# Designing a minibinder against a Leptospira weilii Immunity protein 35 domain

The target is the Immunity protein 35 domain-containing protein of Leptospira weilii.

Target sequence: MDLIAATEVAKQFIARQNTHDLALNGIPLEHGHVFSFNYNSAKYLSTNKFSDMLVGHGPCLIDKSTEEVIEYGSAFSVEHAVQDYCLKMGYIKTNPT

Starting binder: QSLRERLRRFYERLRKKYPSNRRARRKLDDLYKQLQRFLDQGEVTSEEQLEELLEKVDKYISQ

Predicted starting complex, target first:
Amino acid sequence: MDLIAATEVAKQFIARQNTHDLALNGIPLEHGHVFSFNYNSAKYLSTNKFSDMLVGHGPCLIDKSTEEVIEYGSAFSVEHAVQDYCLKMGYIKTNPT
Amino acid sequence: QSLRERLRRFYERLRKKYPSNRRARRKLDDLYKQLQRFLDQGEVTSEEQLEELLEKVDKYISQ
Repeated sequence: MDLIAATEVAKQFIARQNTHDLALNGIPLEHGHVFSFNYNSAKYLSTNKFSDMLVGHGPCLIDKSTEEVIEYGSAFSVEHAVQDYCLKMGYIKTNPT
Repeated sequence: QSLRERLRRFYERLRKKYPSNRRARRKLDDLYKQLQRFLDQGEVTSEEQLEELLEKVDKYISQ
């Protein structure tokens, strides 16, 4: 799966959310086994005013091998979501101390 | 008072408001982590911006 395919998957994911006019926050980022993306209301992404922000969303991941989207909650940074998912899937190992 | 201290006081006050509501408390704990990252990354720099964001959070939690 390349960046073009990942971008299309992300766009289709947000299009299926029928409650708001949503847009991607930039292009997806690659993290080895996964891509990441964030989204919010198109209005927030254009105005940068918190009054326009949709609350309660976190980073989304796309698994490069399954092509499935995994949405994380607002508690997660992108980095934490990637680590959590890739450890759970066995793509990476726990760091030795 | 710093913006971080104001966020902490909001978190503590709102957490006391929902002493038995596990869903509200979980939402608030998750959002507290997100809001701390916003301050760390310089995405919130004024009291006005913070108040706007905290009002959105309060409304979201109360649903």

All structures and binding changes here are computed, and none comes from an experiment.

What happens when the binder's helix 3 takes Q to M at position 49 and L to E at position 53?

Prediction: The mutant ranks far worse than the baseline, here the starting design. Originally, Q49 rests on the target's F50, and L53 on its F50 and M53. The mutant cannot be placed reliably on the target. A charge against those greasy side chains is a plausible cause, though the two substitutions cannot be separated.

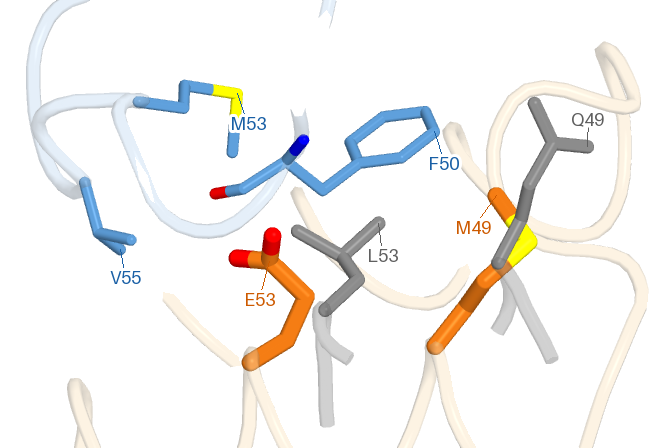
Q to M at position 49 and L to E at position 53 near target F50, M53 and V55, with old side chains gray, new ones orange and target residues blue. In every panel, a dashed line is a polar contact in that particular model; the text goes by what most predictions agree on, which may be fewer bonds.

How does the binder fare with R to E at position 8, in helix 1, and K to R at position 56, in helix 3?

Prediction: It ranks worse. R8 has no lasting target contact, while K56 hydrogen-bonds to the backbone of target S51 and M53 and leans on S51 and V55. Arginine keeps the charge, but its broad tip may fit poorly, as the mutant's placement is uncertain.

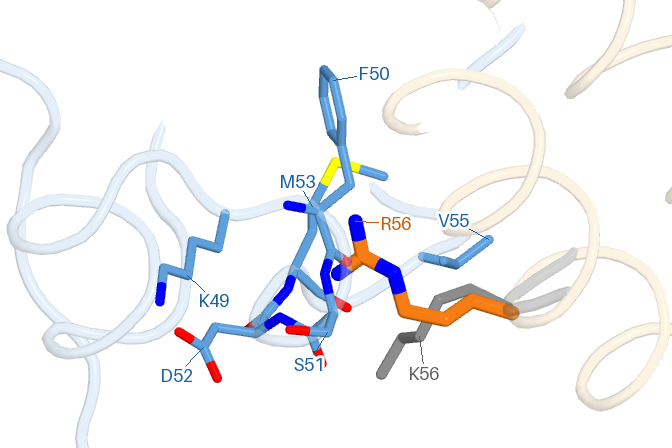
K to R at position 56, overlaid on the baseline pose, near target S51, M53 and V55.

What about Y to F at position 18 and P to R at position 19, both in a binder loop?

Prediction: The ranking is essentially unchanged, and the baseline stays. Neither position holds the target before or after, which may explain the tolerance. The binder's R37 adds packing against target F76, to no clear benefit.

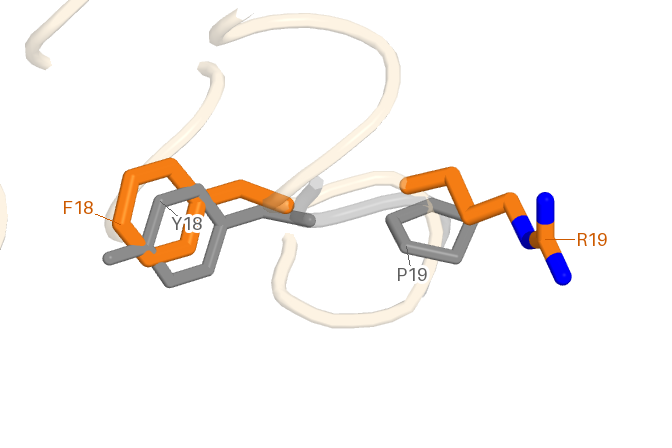
Y to F at position 18 and P to R at position 19, with no target residue close enough to show.

## Side chains along helices 2 and 3

What follows from L to I at position 31, in helix 2, with K to H at position 56?

Prediction: This is a much poorer predicted binder. The baseline's L31 sits against target V55, which K56 also touches, but the mutant has no dependable docking position. Histidine may be too short to reach the backbone that lysine binds, and isoleucine's branching could also matter.

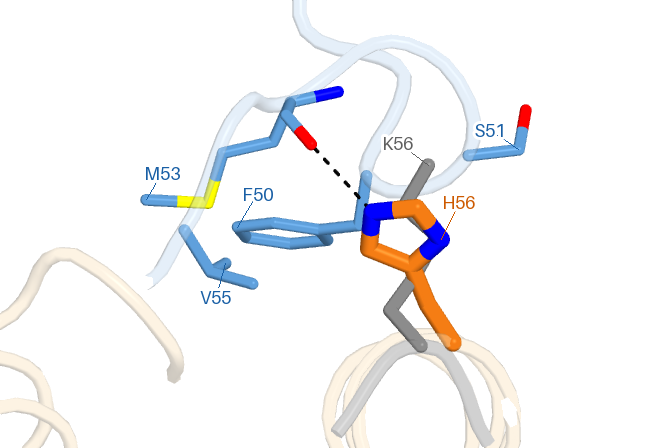
K to H at position 56 beside target F50, S51, M53 and V55.

How do R to Y at position 37, in helix 2, and L to R at position 53 compare?

Prediction: The mutant is far inferior by the score. The binder's R37 hydrogen-bonds to the backbone of target S74, A75 and F76 and lies against S77, a network that tyrosine's hydroxyl is unlikely to reproduce. Position 53 also brings charge to a nonpolar patch. No convincing complex emerges, and either substitution could be responsible.

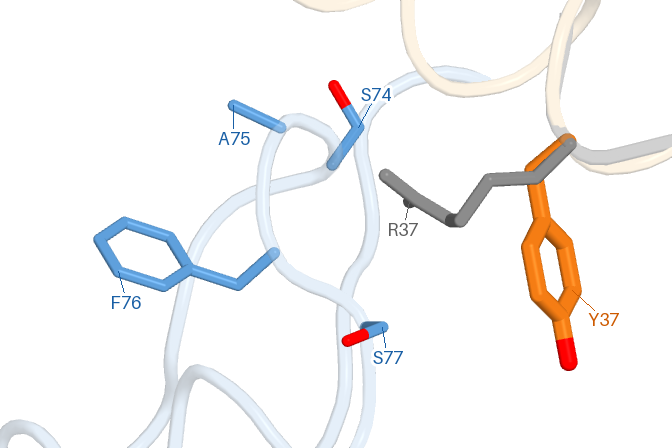
R to Y at position 37, overlaid on the baseline pose, beside target S74, A75, F76 and S77.

What comes of L to A at position 31 and E to L at position 52, in helix 3?

Prediction: The pair ranks much worse, and its binding arrangement is unresolved. Alanine shortens the side chain that meets target V55, while leucine replaces a glutamate that only grazes target K49, F50 and S51. These contacts do not reveal which matters more.

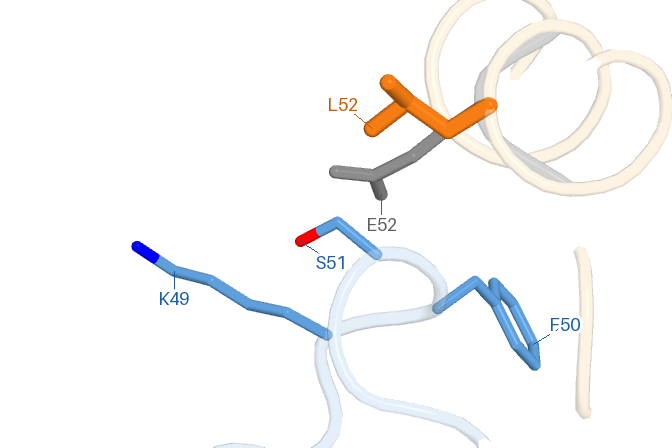
E to L at position 52, overlaid on the baseline pose, near target K49, F50 and S51.

What if the binder takes E to D at loop position 43 and Y to E at position 60, in helix 3?

Prediction: It becomes a far poorer predicted binder, with no trustworthy pose. E43 only brushes target F50, whereas Y60 covers V55 and G56. A flat ring suits the surface beside a glycine, so its loss is the likelier cause.

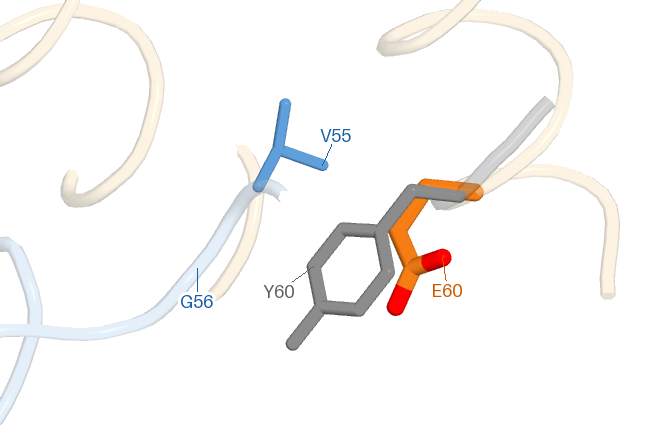
Y to E at position 60 next to target V55 and G56.

How does helix 2 respond to D to G at position 30 and K to H at position 33?

Prediction: By the score, the mutant is greatly inferior. Both original side chains press on target A75, and without them the binder finds no well-defined placement. Glycine may cost helix stability as well as contact, and histidine lacks lysine's long, flexible stem.

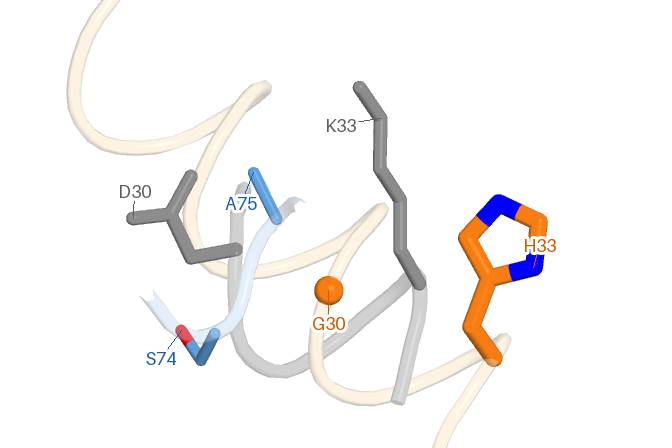
D to G at position 30 and K to H at position 33 near target S74 and A75.

## Facing the target's F50, V55 and S74

What is the effect of R to K at position 26, in helix 2, and E to Q at position 52?

Prediction: The mutant ranks better and becomes the baseline. Position 26 has no steady contact either way. The binder's Q52 now settles against target F50, which glutamate scarcely reached, and a neutral amide may sit more comfortably by that ring. The gain comes despite L31 and K56 losing their packing on target V55.

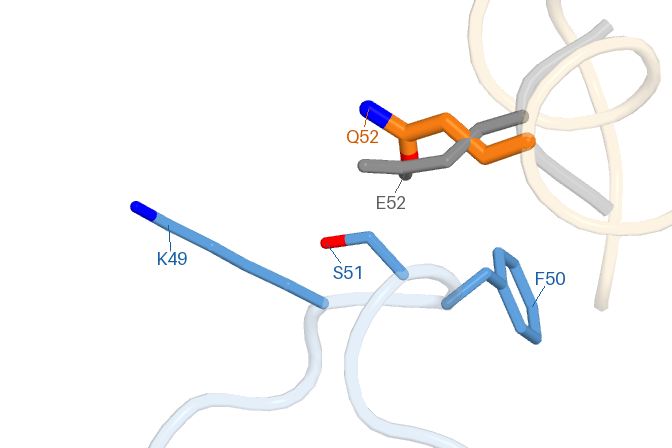
E to Q at position 52 beside target K49, F50 and S51.

What do R to P at position 22 and L to D at position 31, both in helix 2, bring?

Prediction: They give a much poorer predicted binder, whose position on the target is unclear. R22 makes no stable contact, and L31 now only skims target V55, G56 and S74, so lost contacts explain little. Proline could disturb the helix, or aspartate could be awkward in this setting.

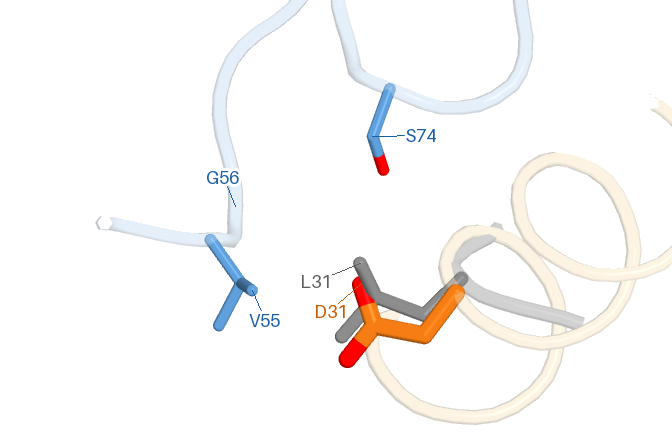
L to D at position 31, overlaid on the baseline pose, near target V55, G56 and S74.

And L to D at position 31 paired with Q to E at position 49?

Prediction: This mutant ranks far worse too, and cannot be docked with confidence. Acids replace both the leucine at the edge of target V55 and the glutamine on F50. Aspartate is common to this mutant and the previous one, but its effect may depend on the surrounding binder residues.

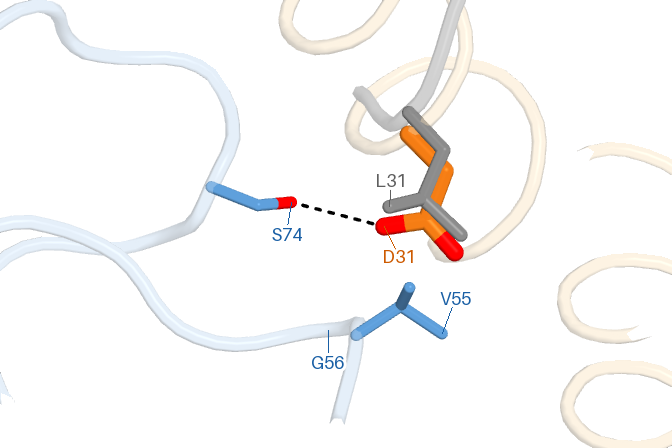
L to D at position 31 near target V55, G56 and S74.

How does Q to M at position 34, in helix 2, fare alongside Q to E at position 49?

Prediction: It is superior by the score, and both substitutions enter the baseline. The binder's M34 keeps glutamine's contact with target S74, and E49 stays against F50. Methionine may offer a better nonpolar surface, but the unchanged partners leave the gain unexplained. Evidently E49 can be accommodated.

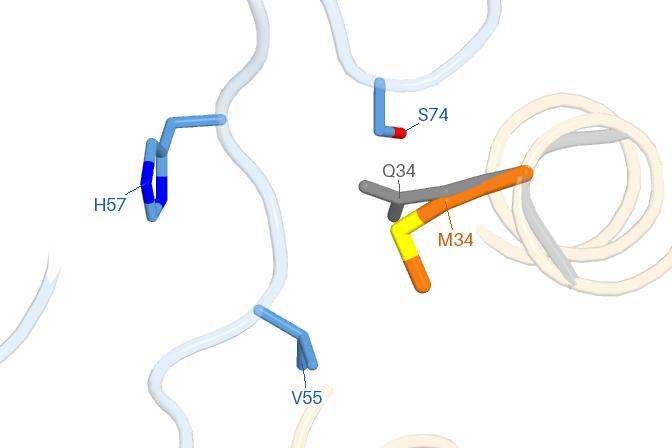
Q to M at position 34 near target V55, H57 and S74.

## Around the target's S74 loop and F50 ring

What happens with R to L at position 37 and E to S at position 49?

Prediction: The design ranks far below the baseline and lacks a credible pose. Leucine's side chain cannot make R37's hydrogen bonds to the backbone of target S74 through F76, and serine has less reach toward F50. Together with the tyrosine mutant, this suggests that arginine matters at position 37.

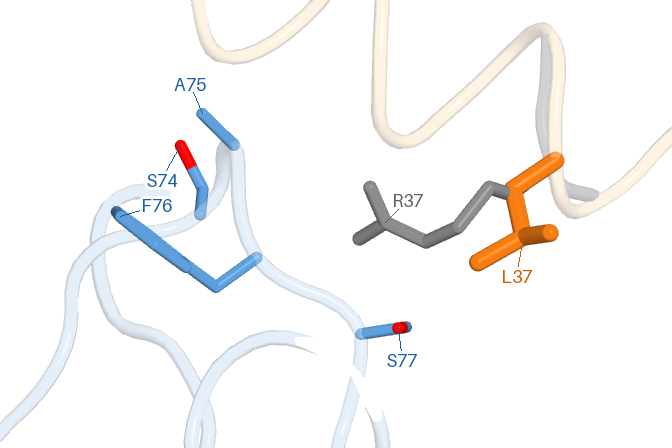
R to L at position 37, overlaid on the baseline pose, beside target S74, A75, F76 and S77.

What about K to P at position 33 and Q to E at position 52?

Prediction: The result is a poorer predicted binder. Both positions keep their partners, P33 on target A75 and E52 on F50. The binder's D30 trades its packing on A75 for backbone hydrogen bonds involving S74 and A75, while E49 slips off F50. Proline may distort helix 2, and the restored charge may be less welcome near F50.

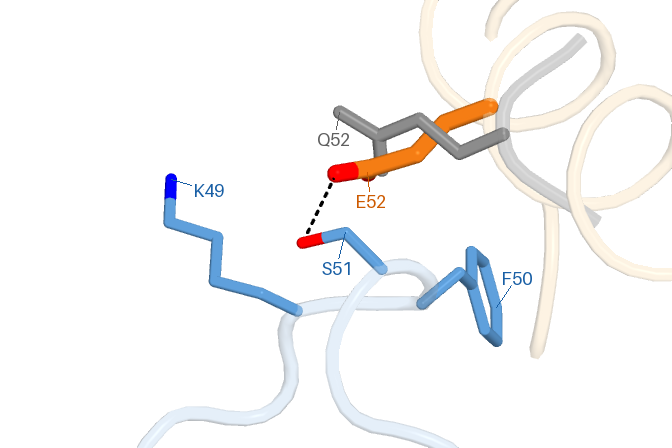
Q to E at position 52 beside target K49, F50 and S51.

How does helix 3 handle E to Y at position 49 and L to Q at position 53?

Prediction: The mutant is much inferior by the score. Both baseline residues lie on target F50, and their replacements yield no reliable complex. Tyrosine may crowd the ring, while glutamine makes a nonpolar contact polar.

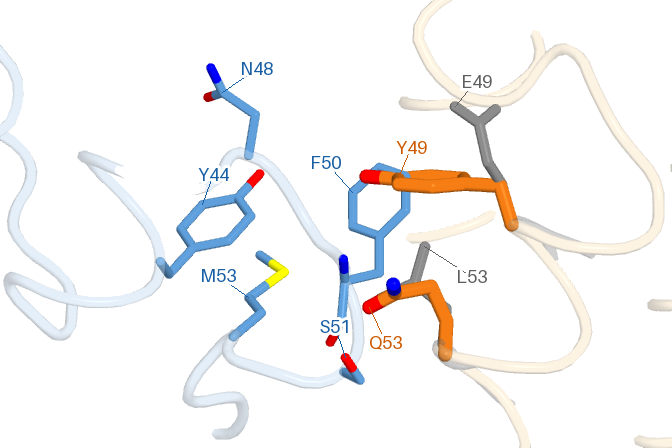
E to Y at position 49 and L to Q at position 53, overlaid on the baseline pose, near target Y44, F50 and M53.

What follows from E to R at position 49 and V to G at position 57, also in helix 3?

Prediction: The ranking is much worse, with the binder's placement left in doubt. Arginine reverses the charge beside target F50. V57 makes only glancing contact with target V55, but glycine could loosen the helix that carries the neighboring contacts.

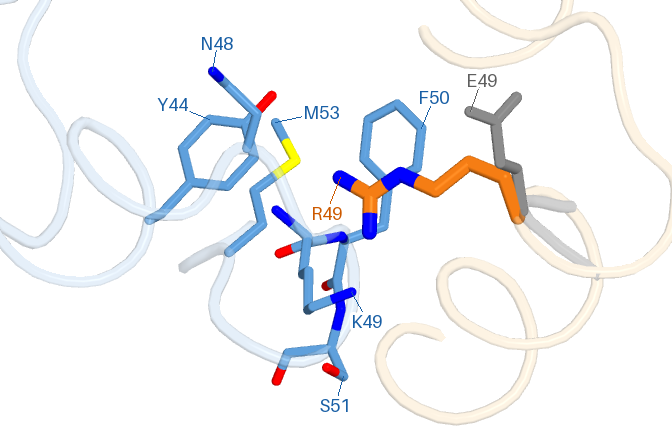
E to R at position 49, overlaid on the baseline pose, near target Y44, K49 and F50.

What do L to F at position 53 and K to W at position 56 do?

Prediction: They make a far poorer predicted binder, with no settled pose. Phenylalanine keeps position 53 nonpolar but may be too bulky against target F50. Tryptophan removes the amine that binds the backbone of target S51 and M53. Shape seems to matter here as well as hydrophobicity.

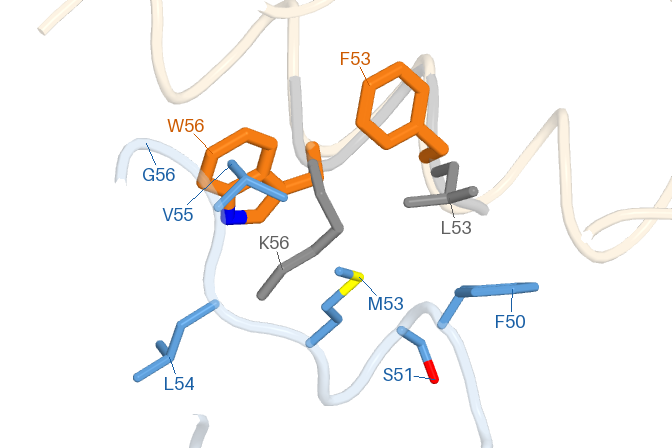
L to F at position 53 and K to W at position 56, overlaid on the baseline pose, near target F50, S51, M53 and V55.

## Helix 1, helix 2 and the binder's ends

How does Y to R at position 11, in helix 1, fare with L to D at position 31?

Prediction: This mutant ranks better and takes over as the baseline. Position 11 holds no target residue before or after. Where leucine made only faint contact, D31 hydrogen-bonds to target S74, and the binder's M34, K56 and V57 gain packing on target V55. Aspartate appeared earlier in mutants that ranked far worse, so context appears decisive. R11 or the previously adopted M34 may help it fit, but neither is tested separately.

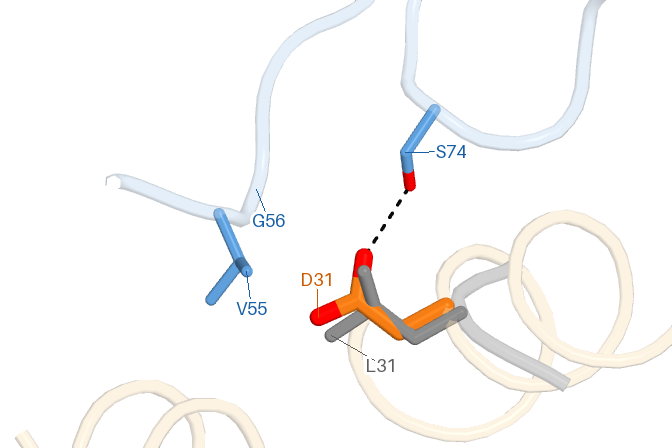
L to D at position 31 beside target V55, G56 and S74.

What about S to T at position 2, in the opening loop, and K to E at position 59, in helix 3?

Prediction: The two designs rank about level, so the baseline is retained. Neither position engages the target steadily in either design. The binder's K56 loses its hydrogen bonds to target S51 and M53 without a clear penalty, so those bonds may be only part of its value.

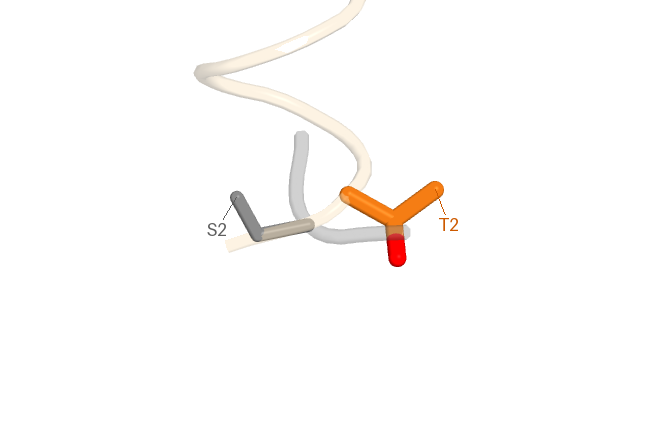
S to T at position 2, with no target residue within drawing range.

## The interface as a whole

The best design ranks far better than the start, and its modelled interface is confident. It carries Y to R at position 11, R to K at position 26, L to D at position 31, Q to M at position 34, Q to E at position 49 and E to Q at position 52.

Final binder: QSLRERLRRFRERLRKKYPSNRRARKKLDDDYKMLQRFLDQGEVTSEEELEQLLEKVDKYISQ

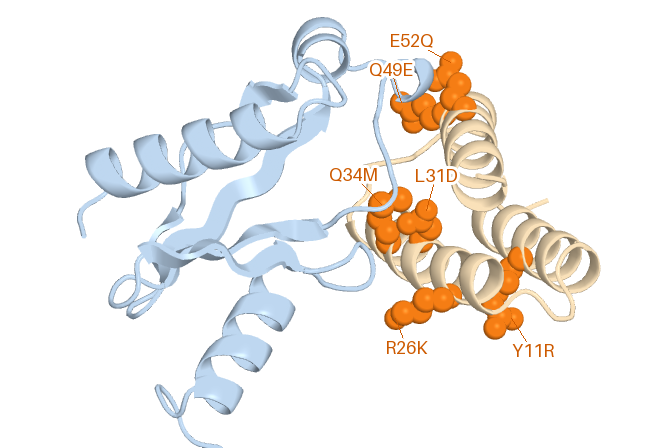
The final complex, with the target pale blue, the binder pale orange and side chains that differ from the start as orange spheres.

Every mutant pairs two substitutions, so preferences at single positions are inferences. Around target F50 and M53, the predictions favor a nonpolar core formed by the binder's F38, V44 and L53, with E49 and a neutral Q52 at the rim. Charged, polar and aromatic replacements for L53 all appear in mutants that rank far worse.

At target S74 through S77, the predictions favor a long hydrogen-bond donor, the binder's R37, with D30 and K33 against A75. An acceptor at position 31 can engage S74, though aspartate is favored only in the design that also has R11 and M34.

Target V55 is best covered, in these models, by the binder's M34, V57 and aromatic Y60, together with a slender K56 that reaches the backbone of S51 and M53. The predictions argue against replacing R37, L53, K56 or Y60, and against putting glycine or proline into helices 2 and 3.